The target is a Mur ligase C-terminal domain-containing protein from Bacteroidota.

Target sequence: MLKVKNVLYINDSKATNVNSTWYALESMTTPVIWIAGGKDKGNDYTPLFDLVKEKVRAIICLGADNTKLRNVFGNLVEEMYDTHSAEEAVKIAYNIAQPGETVLLSPACASFDLFKNYEERGRLFKEAVKKL

Starting nanobody, numbered sequentially along the chain: QVQLQESGGGLVQPGGSLRLSCAASGFTIGGYQMSWVRQAPGEGREWVSDIYIRLDLAFYADSVKGRFTIARDNVKNTLYLLMDSLKSDDTAVYYCARGIVRVRGSGEPSEHWGQGTQVTVSS

A model of the two together, with the target as the first chain:
């Protein structure tokens, strides 16, 4: 994990399913800017609803087609953003995050719509954070 | 009520330039993420560029970086795509879109698309 101007950046790109993201969100202790999305294979996001309402201040969608995330979560958070590269997602997160918050990449989706694999998604996220 | 109308497409030779326009009505573009997306014949839609007007940030797909510039005129409520060094691979219908930037008090978080404008790059 990396800290930039008192904001924590957590790379959990290996979270390619809802269950893995549930544990990531459950463990968060500060308000979360949640980077989510990718290739959705019929995910049921219902288990995340209470955690998102409780802990997530904004959602940054990172995927080729973010329509399902918007439809599912659009009424649960105050802010949502639609992004198409790790650089874009990280730069938006940097501009909206407040000191003491956490930017969490825990996408709940496979990465193949924008990336070769989840390792590349995680690497590009880390590289983008280092360039802040 | 929300409308986006693209214009400025046409036939151009490789290496040429075009400026696309997207006139918006029913909302003020300054409060939203705005985008350009293109669709070549027989292919899916390809993201081209995003602009976050409130944040003064712009982003581009790798395929157009250095050649295309997204811009706006808030007085005319109009988004632009300035395209230089056009290649045959840029041939597509270009759409302007309003993205899903939801800020408290900004109304419904809905995506809207224009009808598209054809760009053809051919010698």
């Amino acid at each position: 994990m990396l800290k930039v101007k008192n904001v924590l950046y957590i790379n959990d790109s290996k979270a390619t399913n809802v269950n893995s993201t549930w544990y990531a969100l459950e463990s968060m202790t500060t308000p979360v800017i949640w980077i989510a999305g990718g290739k959705d294979k019929g995910n049921d996001y219902t288990p995340l609803f209470d955690l998102v309402k409780e802990k997530v201040r904004a959602i940054i969608c990172l995927g080729a087609d973010n329509t399902k995330l918007r439809n599912v979560f659009g009424n649960l958070v105050e802010e949502m953003y639609d992004t198409h590269s790790a650089e874009e997602a990280v730069k938006i997160a940097y501009n909206i995050a407040q000191p003491g918050e956490t930017v969490l990449l825990s996408p709940a989706c496979a990465s193949f719509d924008l990336f070769k694999n989840y390792e590349e998604r995680g690497r590009l996220f880390k590289e983008a954070v280092k360039k802040l | 009520q929300v409308q986006l109308q693209e214009s400025g497409g046409g036939l151009v030779q490789p290496g040429g330039s075009l400026r696309l326009s997207c006139a918006a009505s029913g909302f003020t573009i300054g409060g939203y993420q705005m985008s350009w997306v293109r669709q070549a014949p027989g292919e899916g839609r390809e993201w081209v560029s995003d602009i976050y007007i409130r944040l003064d940030l712009a982003f581009y797909a790798d395929s157009v970086k250095g050649r295309f510039t997204i811009a706006r005129d808030n007085v005319k409520n109009t988004l632009y795509l300035l395209m230089d060094s056009l290649k045959s691979d840029d041939t597509a219908v270009y759409y302007c879109a309003r993205g899903i930037v939801r800020v408290r008090g900004s109304g419904e978080p809905s995506e809207h698309w224009g009808q598209g404008t054809q760009v053809t790059v051919s010698s």

All structures and outcomes here come from computational prediction, and none has been measured.

## Round 1: Ile100Pro and Val101Ile

Both replacements fall in the binder's CDR3 loop, where Ile100 rests against the target's Arg70 and Asp82, and Val101 against its Tyr81. The pair is predicted to leave binding about the same, so the starting design remains the reference, the best design so far and the basis for the next round.

Pro100 and Ile101 touch the same partners as their predecessors, which may be why a stiffer backbone and a slightly larger side chain make little difference.

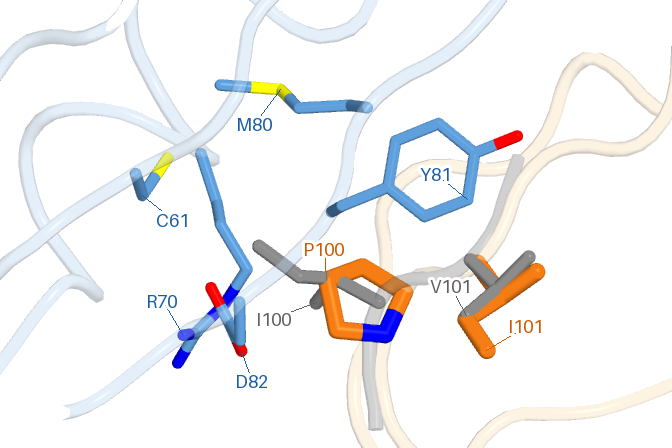
Ile100Pro and Val101Ile near target Arg70, Tyr81 and Asp82, with old side chains gray, new ones orange and target residues blue. Only one of the repeated predictions is pictured each time, with dashes for its possible hydrogen bonds; only those that persist from model to model count as bonds in the text.

## Round 2: Tyr52Phe, Arg104Lys and Pro109Val

In CDR2, Tyr52 lies against target Tyr81, Glu88 and Ile92, and hydrogen-bonds to Glu88 and the Asp82 backbone. In CDR3, Arg104 has no lasting contact and Pro109 grazes target Arg70. Put simply, the three replacements are expected to make the binder stick more tightly, and this design becomes the reference.

Phe52 keeps the ring's packing but loses both hydrogen bonds. Lys104 reaches target Val77 and Glu78, while Val109 still only grazes Arg70. Burying one less hydroxyl could help, as could the lysine's contacts, but their contributions cannot be separated.

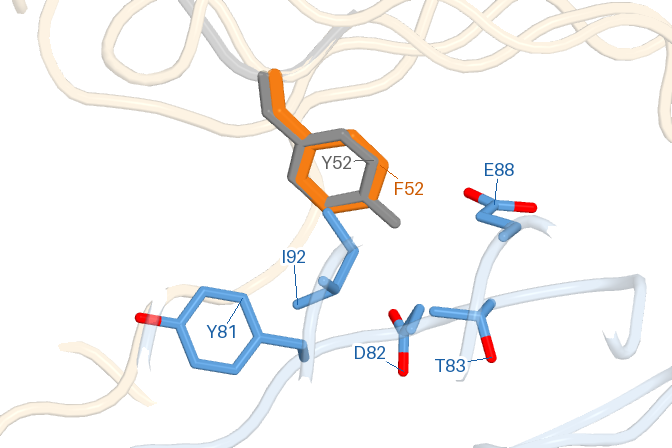
Tyr52Phe among target Tyr81, Asp82, Glu88 and Ile92.

## Round 3: Val101Ile

In this reference, the binder's Val101 only brushes target Met80. With isoleucine, predicted binding is on par with the reference, and valine stays.

Ile101 meets target Tyr81, and the binder's framework Lys65 regains a salt bridge to target Glu87 that the starting design had. Added contacts do not necessarily improve a prediction.

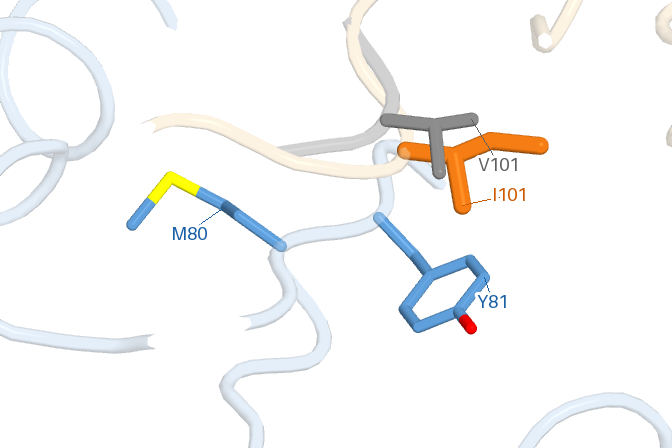
Val101Ile beside target Met80 and Tyr81.

## Round 4: Phe59Gly

The ring of CDR2's Phe59 lies against Glu88 and Lys91 on a target helix. The model suggests that Phe59Gly leaves affinity far lower than before, so the reference holds.

The variant cannot be placed reliably on the target. Glutamate and lysine have hydrocarbon stems beneath their charged tips, and glycine probably gives up useful packing against these while also loosening the backbone.

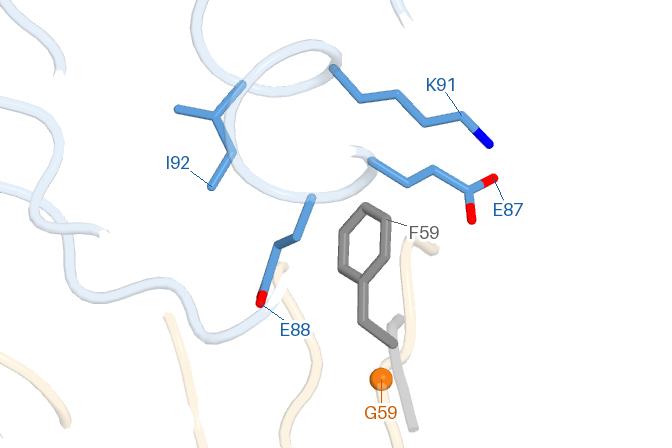
Phe59Gly facing target Glu88 and Lys91.

## Round 5: Leu57Arg and Arg102Lys

Leu57 in CDR2 touches target Asn95. Arg102 in CDR3 hydrogen-bonds to the backbone of target Gly74 and pairs backbone to backbone with Met80. Against the target, these replacements make for a much worse predicted binder, and neither is kept.

No dependable pose emerges. Arginine at 57 might be repelled by target Lys91, and lysine at 102 might miss the bond to Gly74, but either replacement could be responsible.

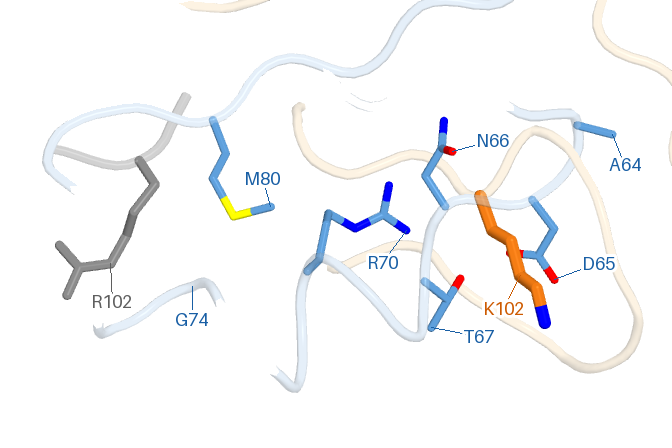
Arg102Lys, overlaid on the reference pose, near target Arg70, Gly74 and Met80.

## Round 6: Phe59Arg

Here a long, positively charged side chain replaces the binder's ring beside target Glu88 and Lys91. If you make Phe59Arg, predicted binding goes down sharply, so Phe59 stays.

The binding arrangement becomes uncertain. Although arginine could in principle pair with the nearby target glutamates, that opportunity apparently cannot make up for a flat, nonpolar ring.

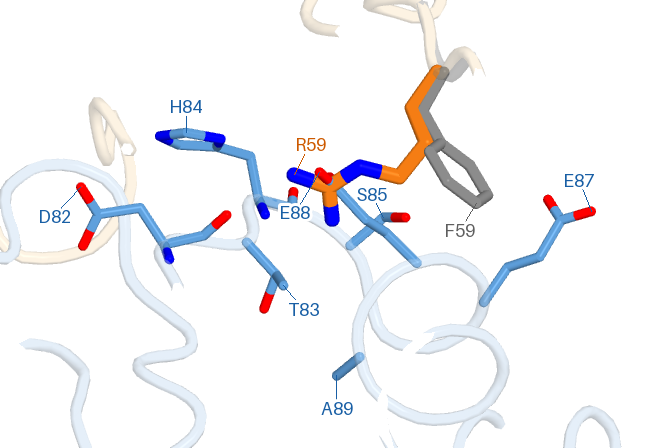
Phe59Arg, overlaid on the reference pose, near target His84, Glu87 and Glu88.

## Round 7: Leu57Val

The binder's Leu57 leans on Asn95, further along the same target helix. Consider Leu57Val, which greatly worsens modelled binding and is not carried forward.

There is no trustworthy pose to inspect. Valine is still hydrophobic, but it is shorter and branches closer to the backbone, suggesting that reach or shape matters here.

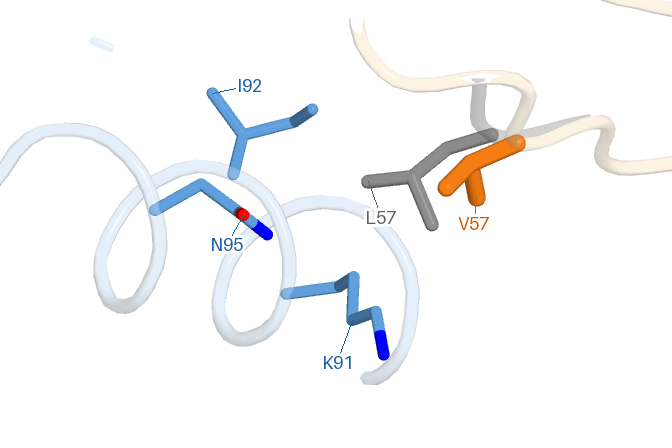
Leu57Val beside target Lys91, Ile92 and Asn95.

## Round 8: Val101Phe

This replacement puts an aromatic ring where the binder's Val101 lightly touches target Met80. The binder is predicted to stick about as before, and the reference is unchanged.

Phe101 finds no consistent partner, so its extra hydrophobic surface probably goes unused.

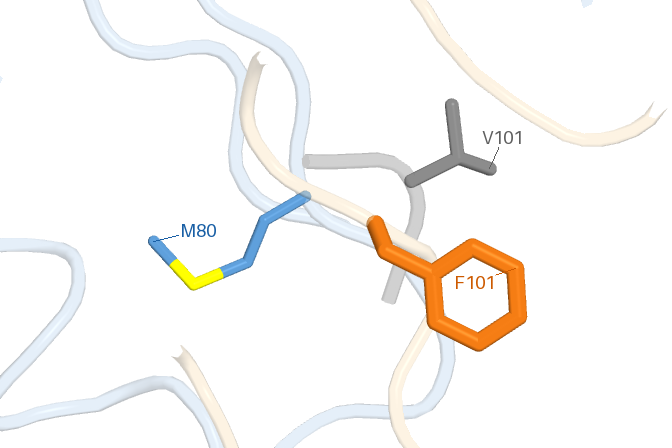
Val101Phe near target Met80.

## Round 9: Leu57Ile

The binder's Leu57, against target Asn95, gives way to its isomer. The prediction is for looser binding than the reference, so leucine is retained.

Ile57 contacts target Ile92 instead of Asn95. Like valine, isoleucine branches at the first side-chain carbon, which may fit poorly here. Its greater length could explain why the loss is smaller.

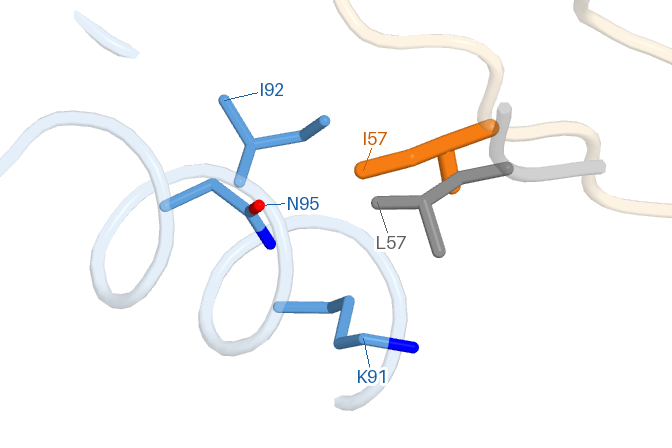
Leu57Ile alongside target Lys91, Ile92 and Asn95.

## Round 10: Val103Lys

Val103 in CDR3 shares a backbone hydrogen bond with target Glu78. The model suggests that Val103Lys leaves affinity roughly where it was, and the reference stands.

Lys103 has no persistent contact, even through its backbone. That hydrogen bond appears dispensable in this variant, perhaps because lysine is comfortable out in solvent.

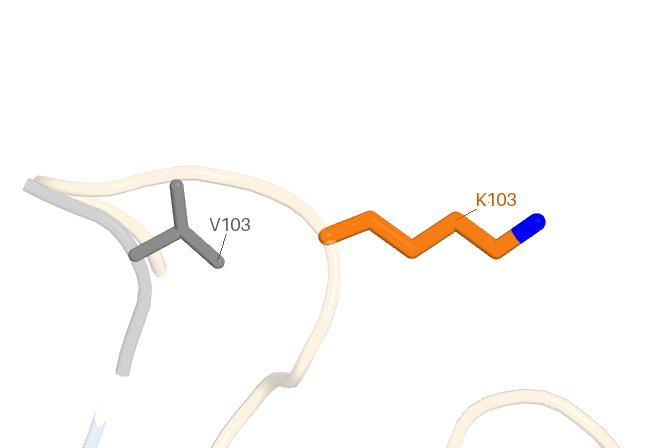
Val103Lys, with the old binder overlaid on the new pose and no target residue close enough to draw.

## Round 11: Leu55His, Phe59Val and Glu111Gln

In CDR2, Leu55 touches target Ile92 and Asn95, and Phe59 covers target Glu88 and Lys91. CDR3's Glu111 forms a salt bridge with target Arg70. Together the replacements make for a far worse binder in the prediction, and all are dropped.

The complex has no reliable geometry. Losing the Phe59 ring is a plausible cause, given the glycine and arginine results, but added polarity at 55 or the lost charge at 111 may contribute.

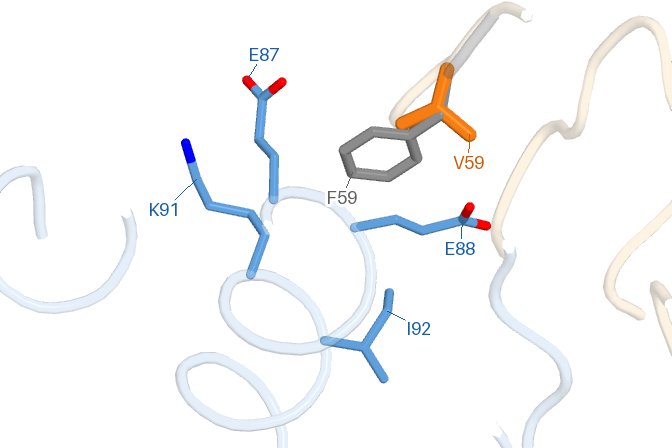
Phe59Val, overlaid on the reference pose, by target Glu88 and Lys91.

## Round 12: Val103Ile

Isoleucine adds one carbon to the binder residue whose backbone pairs with target Glu78. If you make this replacement, computed binding falls steeply, so Val103 remains.

The model cannot settle on a placement. Crowding by a bulkier branched side chain is conceivable, where flexible lysine could move aside, but the contacts do not explain so large a loss.

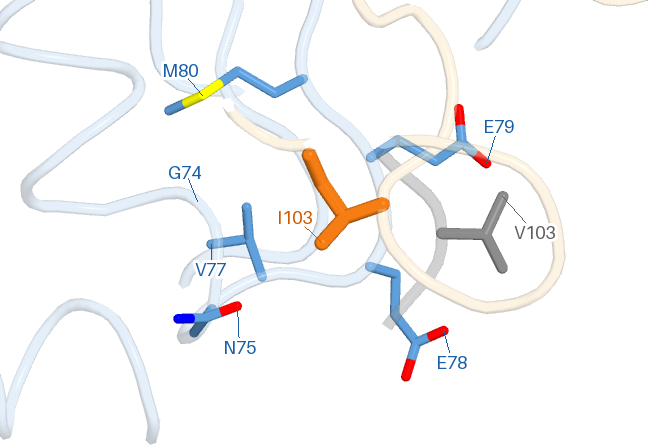
Val103Ile near target Gly74, Val77, Glu78 and Met80.

## Round 13: Phe52Met and Phe59His

The binder's Phe52 sits against target Tyr81, Glu88 and Ile92, and its Phe59 against target Glu88 and Lys91. Consider replacing both, which is predicted to weaken binding severely and leaves the reference in place.

No convincing pose results. Methionine is more flexible than phenylalanine, and histidine is smaller and more polar, so either could undermine packing on the helix.

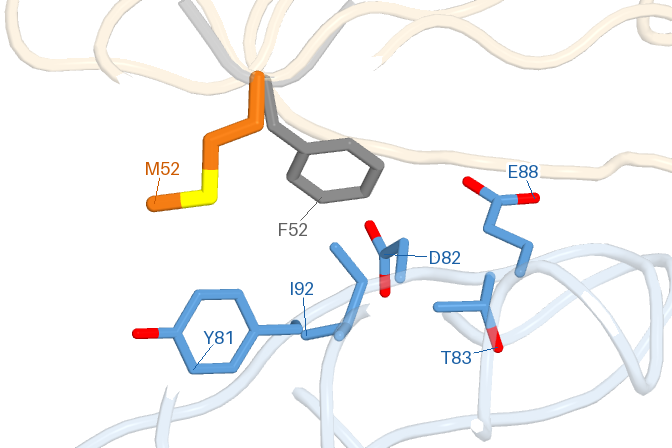
Phe52Met, overlaid on the reference pose, among target Tyr81, Glu88 and Ile92.

## Round 14: Leu55Gln

A polar amide replaces the binder's leucine next to target Ile92 and Asn95. Put simply, Leu55Gln is expected to leave the binder sticking much as before, and it is not adopted.

Gln55 keeps the contact with Asn95 and loses the one with Ile92. Hydrophobic packing from this position therefore seems to contribute little.

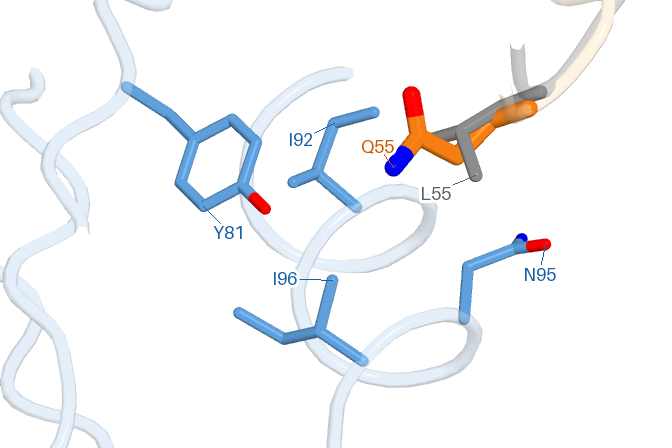
Leu55Gln near target Ile92, Asn95 and Ile96.

## Round 15: Leu57Tyr

A large aromatic side chain replaces the binder's Leu57 at target Asn95. Predicted binding is much looser than for the reference, which is kept.

Tyr57 rests on target Lys91 instead. The binder's Phe59 picks up target Glu87, while its Gln33, in CDR1, stops packing against target Asp82. These shifts suggest that the bulky ring disturbs how the wider interface fits.

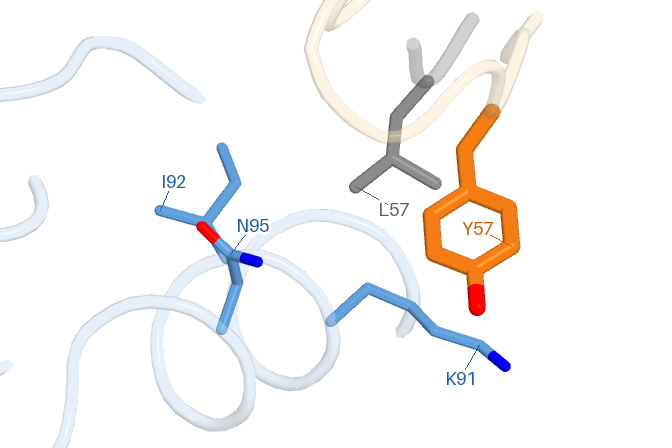
Leu57Tyr beside target Lys91, Ile92 and Asn95.

## Round 16: Ile100Pro and Arg102Asn

The binder's Ile100 touches target Arg70, and its Arg102 bonds to the backbones of target Gly74 and Met80. The model suggests that this pair of replacements leaves affinity higher than before, and both enter the reference.

Pro100 contacts target Arg70, Met80 and Asp82, while Asn102 loses both bonds and merely skims Met80. Elsewhere, binder Arg54 gains a salt bridge to target Glu79, and binder Leu55 reaches target Ile96. The loop may be settling into a more suitable shape. Proline brought no gain in round 1, but its surroundings differed, so neither replacement earns sole credit.

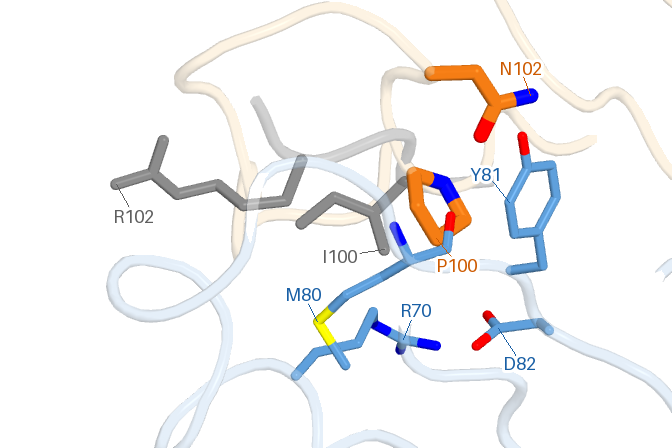
Arg102Asn and Ile100Pro near target Arg70, Met80 and Asp82, with the old binder overlaid on the new pose.

## Round 17: Gly99His

Gly99, near the start of CDR3, has no side chain and no stable target contact. Gly99His makes for a better predicted binder and is carried forward.

His99 presses against target Asp82 and hydrogen-bonds to it. Giving this carboxylate a donor probably outweighs the packing that is lost: binder Leu55 leaves target Ile92 and Ile96, and binder Pro100 leaves Asp82.

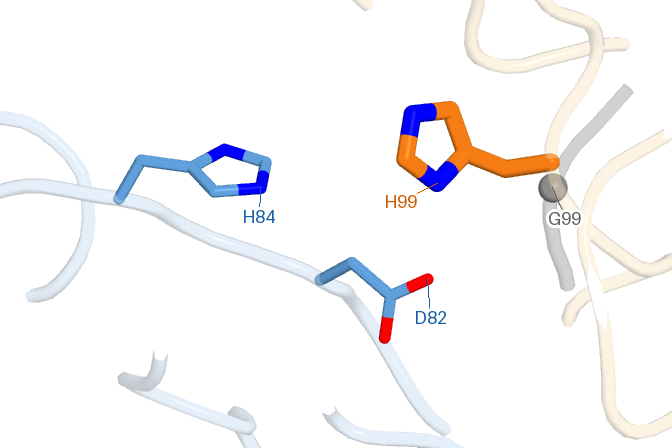
Gly99His beside target Asp82 and His84.

## Round 18: Val101Ile

The binder's Val101 now makes only glancing contact with target Arg70. If you make Val101Ile in this setting, predicted binding goes up, and the variant becomes the reference.

Ile101 lies against Glu79 and Tyr81 on the target's strand and forms a backbone hydrogen bond with its Met80. Binder Trp47 and Ser110 gain hydrogen bonds to target His84 and Asn71, respectively. The same replacement was neutral in round 3, so the changes at 99, 100 and 102 probably position the loop to make use of it.

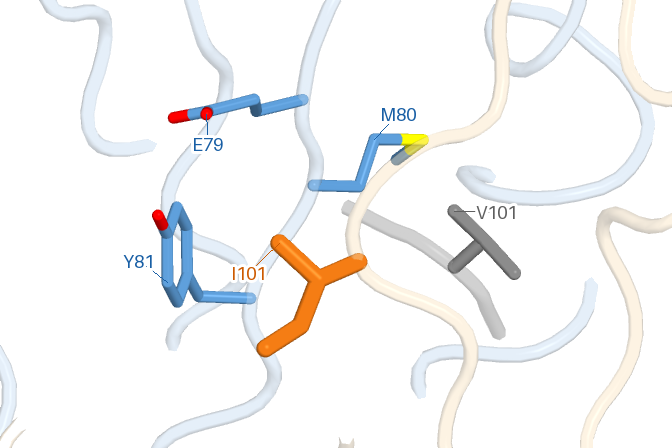
Val101Ile against target Glu79, Met80 and Tyr81, with the old binder overlaid on the new pose.

## What this target wants

The round 18 design is the best overall and is predicted to bind far better than the start, with a confidently modelled interface. It carries Tyr52Phe, Gly99His, Ile100Pro, Val101Ile, Arg102Asn, Arg104Lys and Pro109Val.

Final sequence: QVQLQESGGGLVQPGGSLRLSCAASGFTIGGYQMSWVRQAPGEGREWVSDIFIRLDLAFYADSVKGRFTIARDNVKNTLYLLMDSLKSDDTAVYYCARHPINVKGSGEVSEHWGQGTQVTVSS

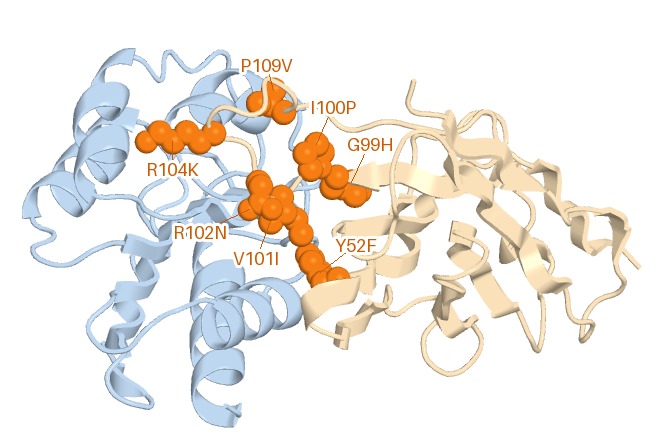
The final complex, with the target pale blue, the binder pale orange and side chains that differ from the start as orange spheres.

Along the target helix bearing Glu88, Lys91, Ile92 and Asn95, the predictions favor closely fitted nonpolar side chains from CDR2: phenylalanine at 59, leucine at 57 and, on evidence from combined replacements only, phenylalanine at 52. Position 55 tolerates glutamine. Untested polar contacts surround this patch, linking binder Gln33 to target Asp82, binder Trp47 and Asp50 to target His84, and binder Lys65 to target Glu87.

Along the target's strand and around its Arg70, the predictions favor a CDR3 that combines packing with backbone pairing. That means histidine at 99 to bond with target Asp82, proline at 100 together with asparagine at 102, and, in that setting, isoleucine at 101. Binder Val103 and Lys104 extend the pairing to target Glu78 and Val77.

The predictions argue against removing the ring at 59, exchanging leucine at 57 for an earlier-branching or bulkier side chain, and placing isoleucine at 103. They also favor retrying a neutral replacement once its neighbors have changed.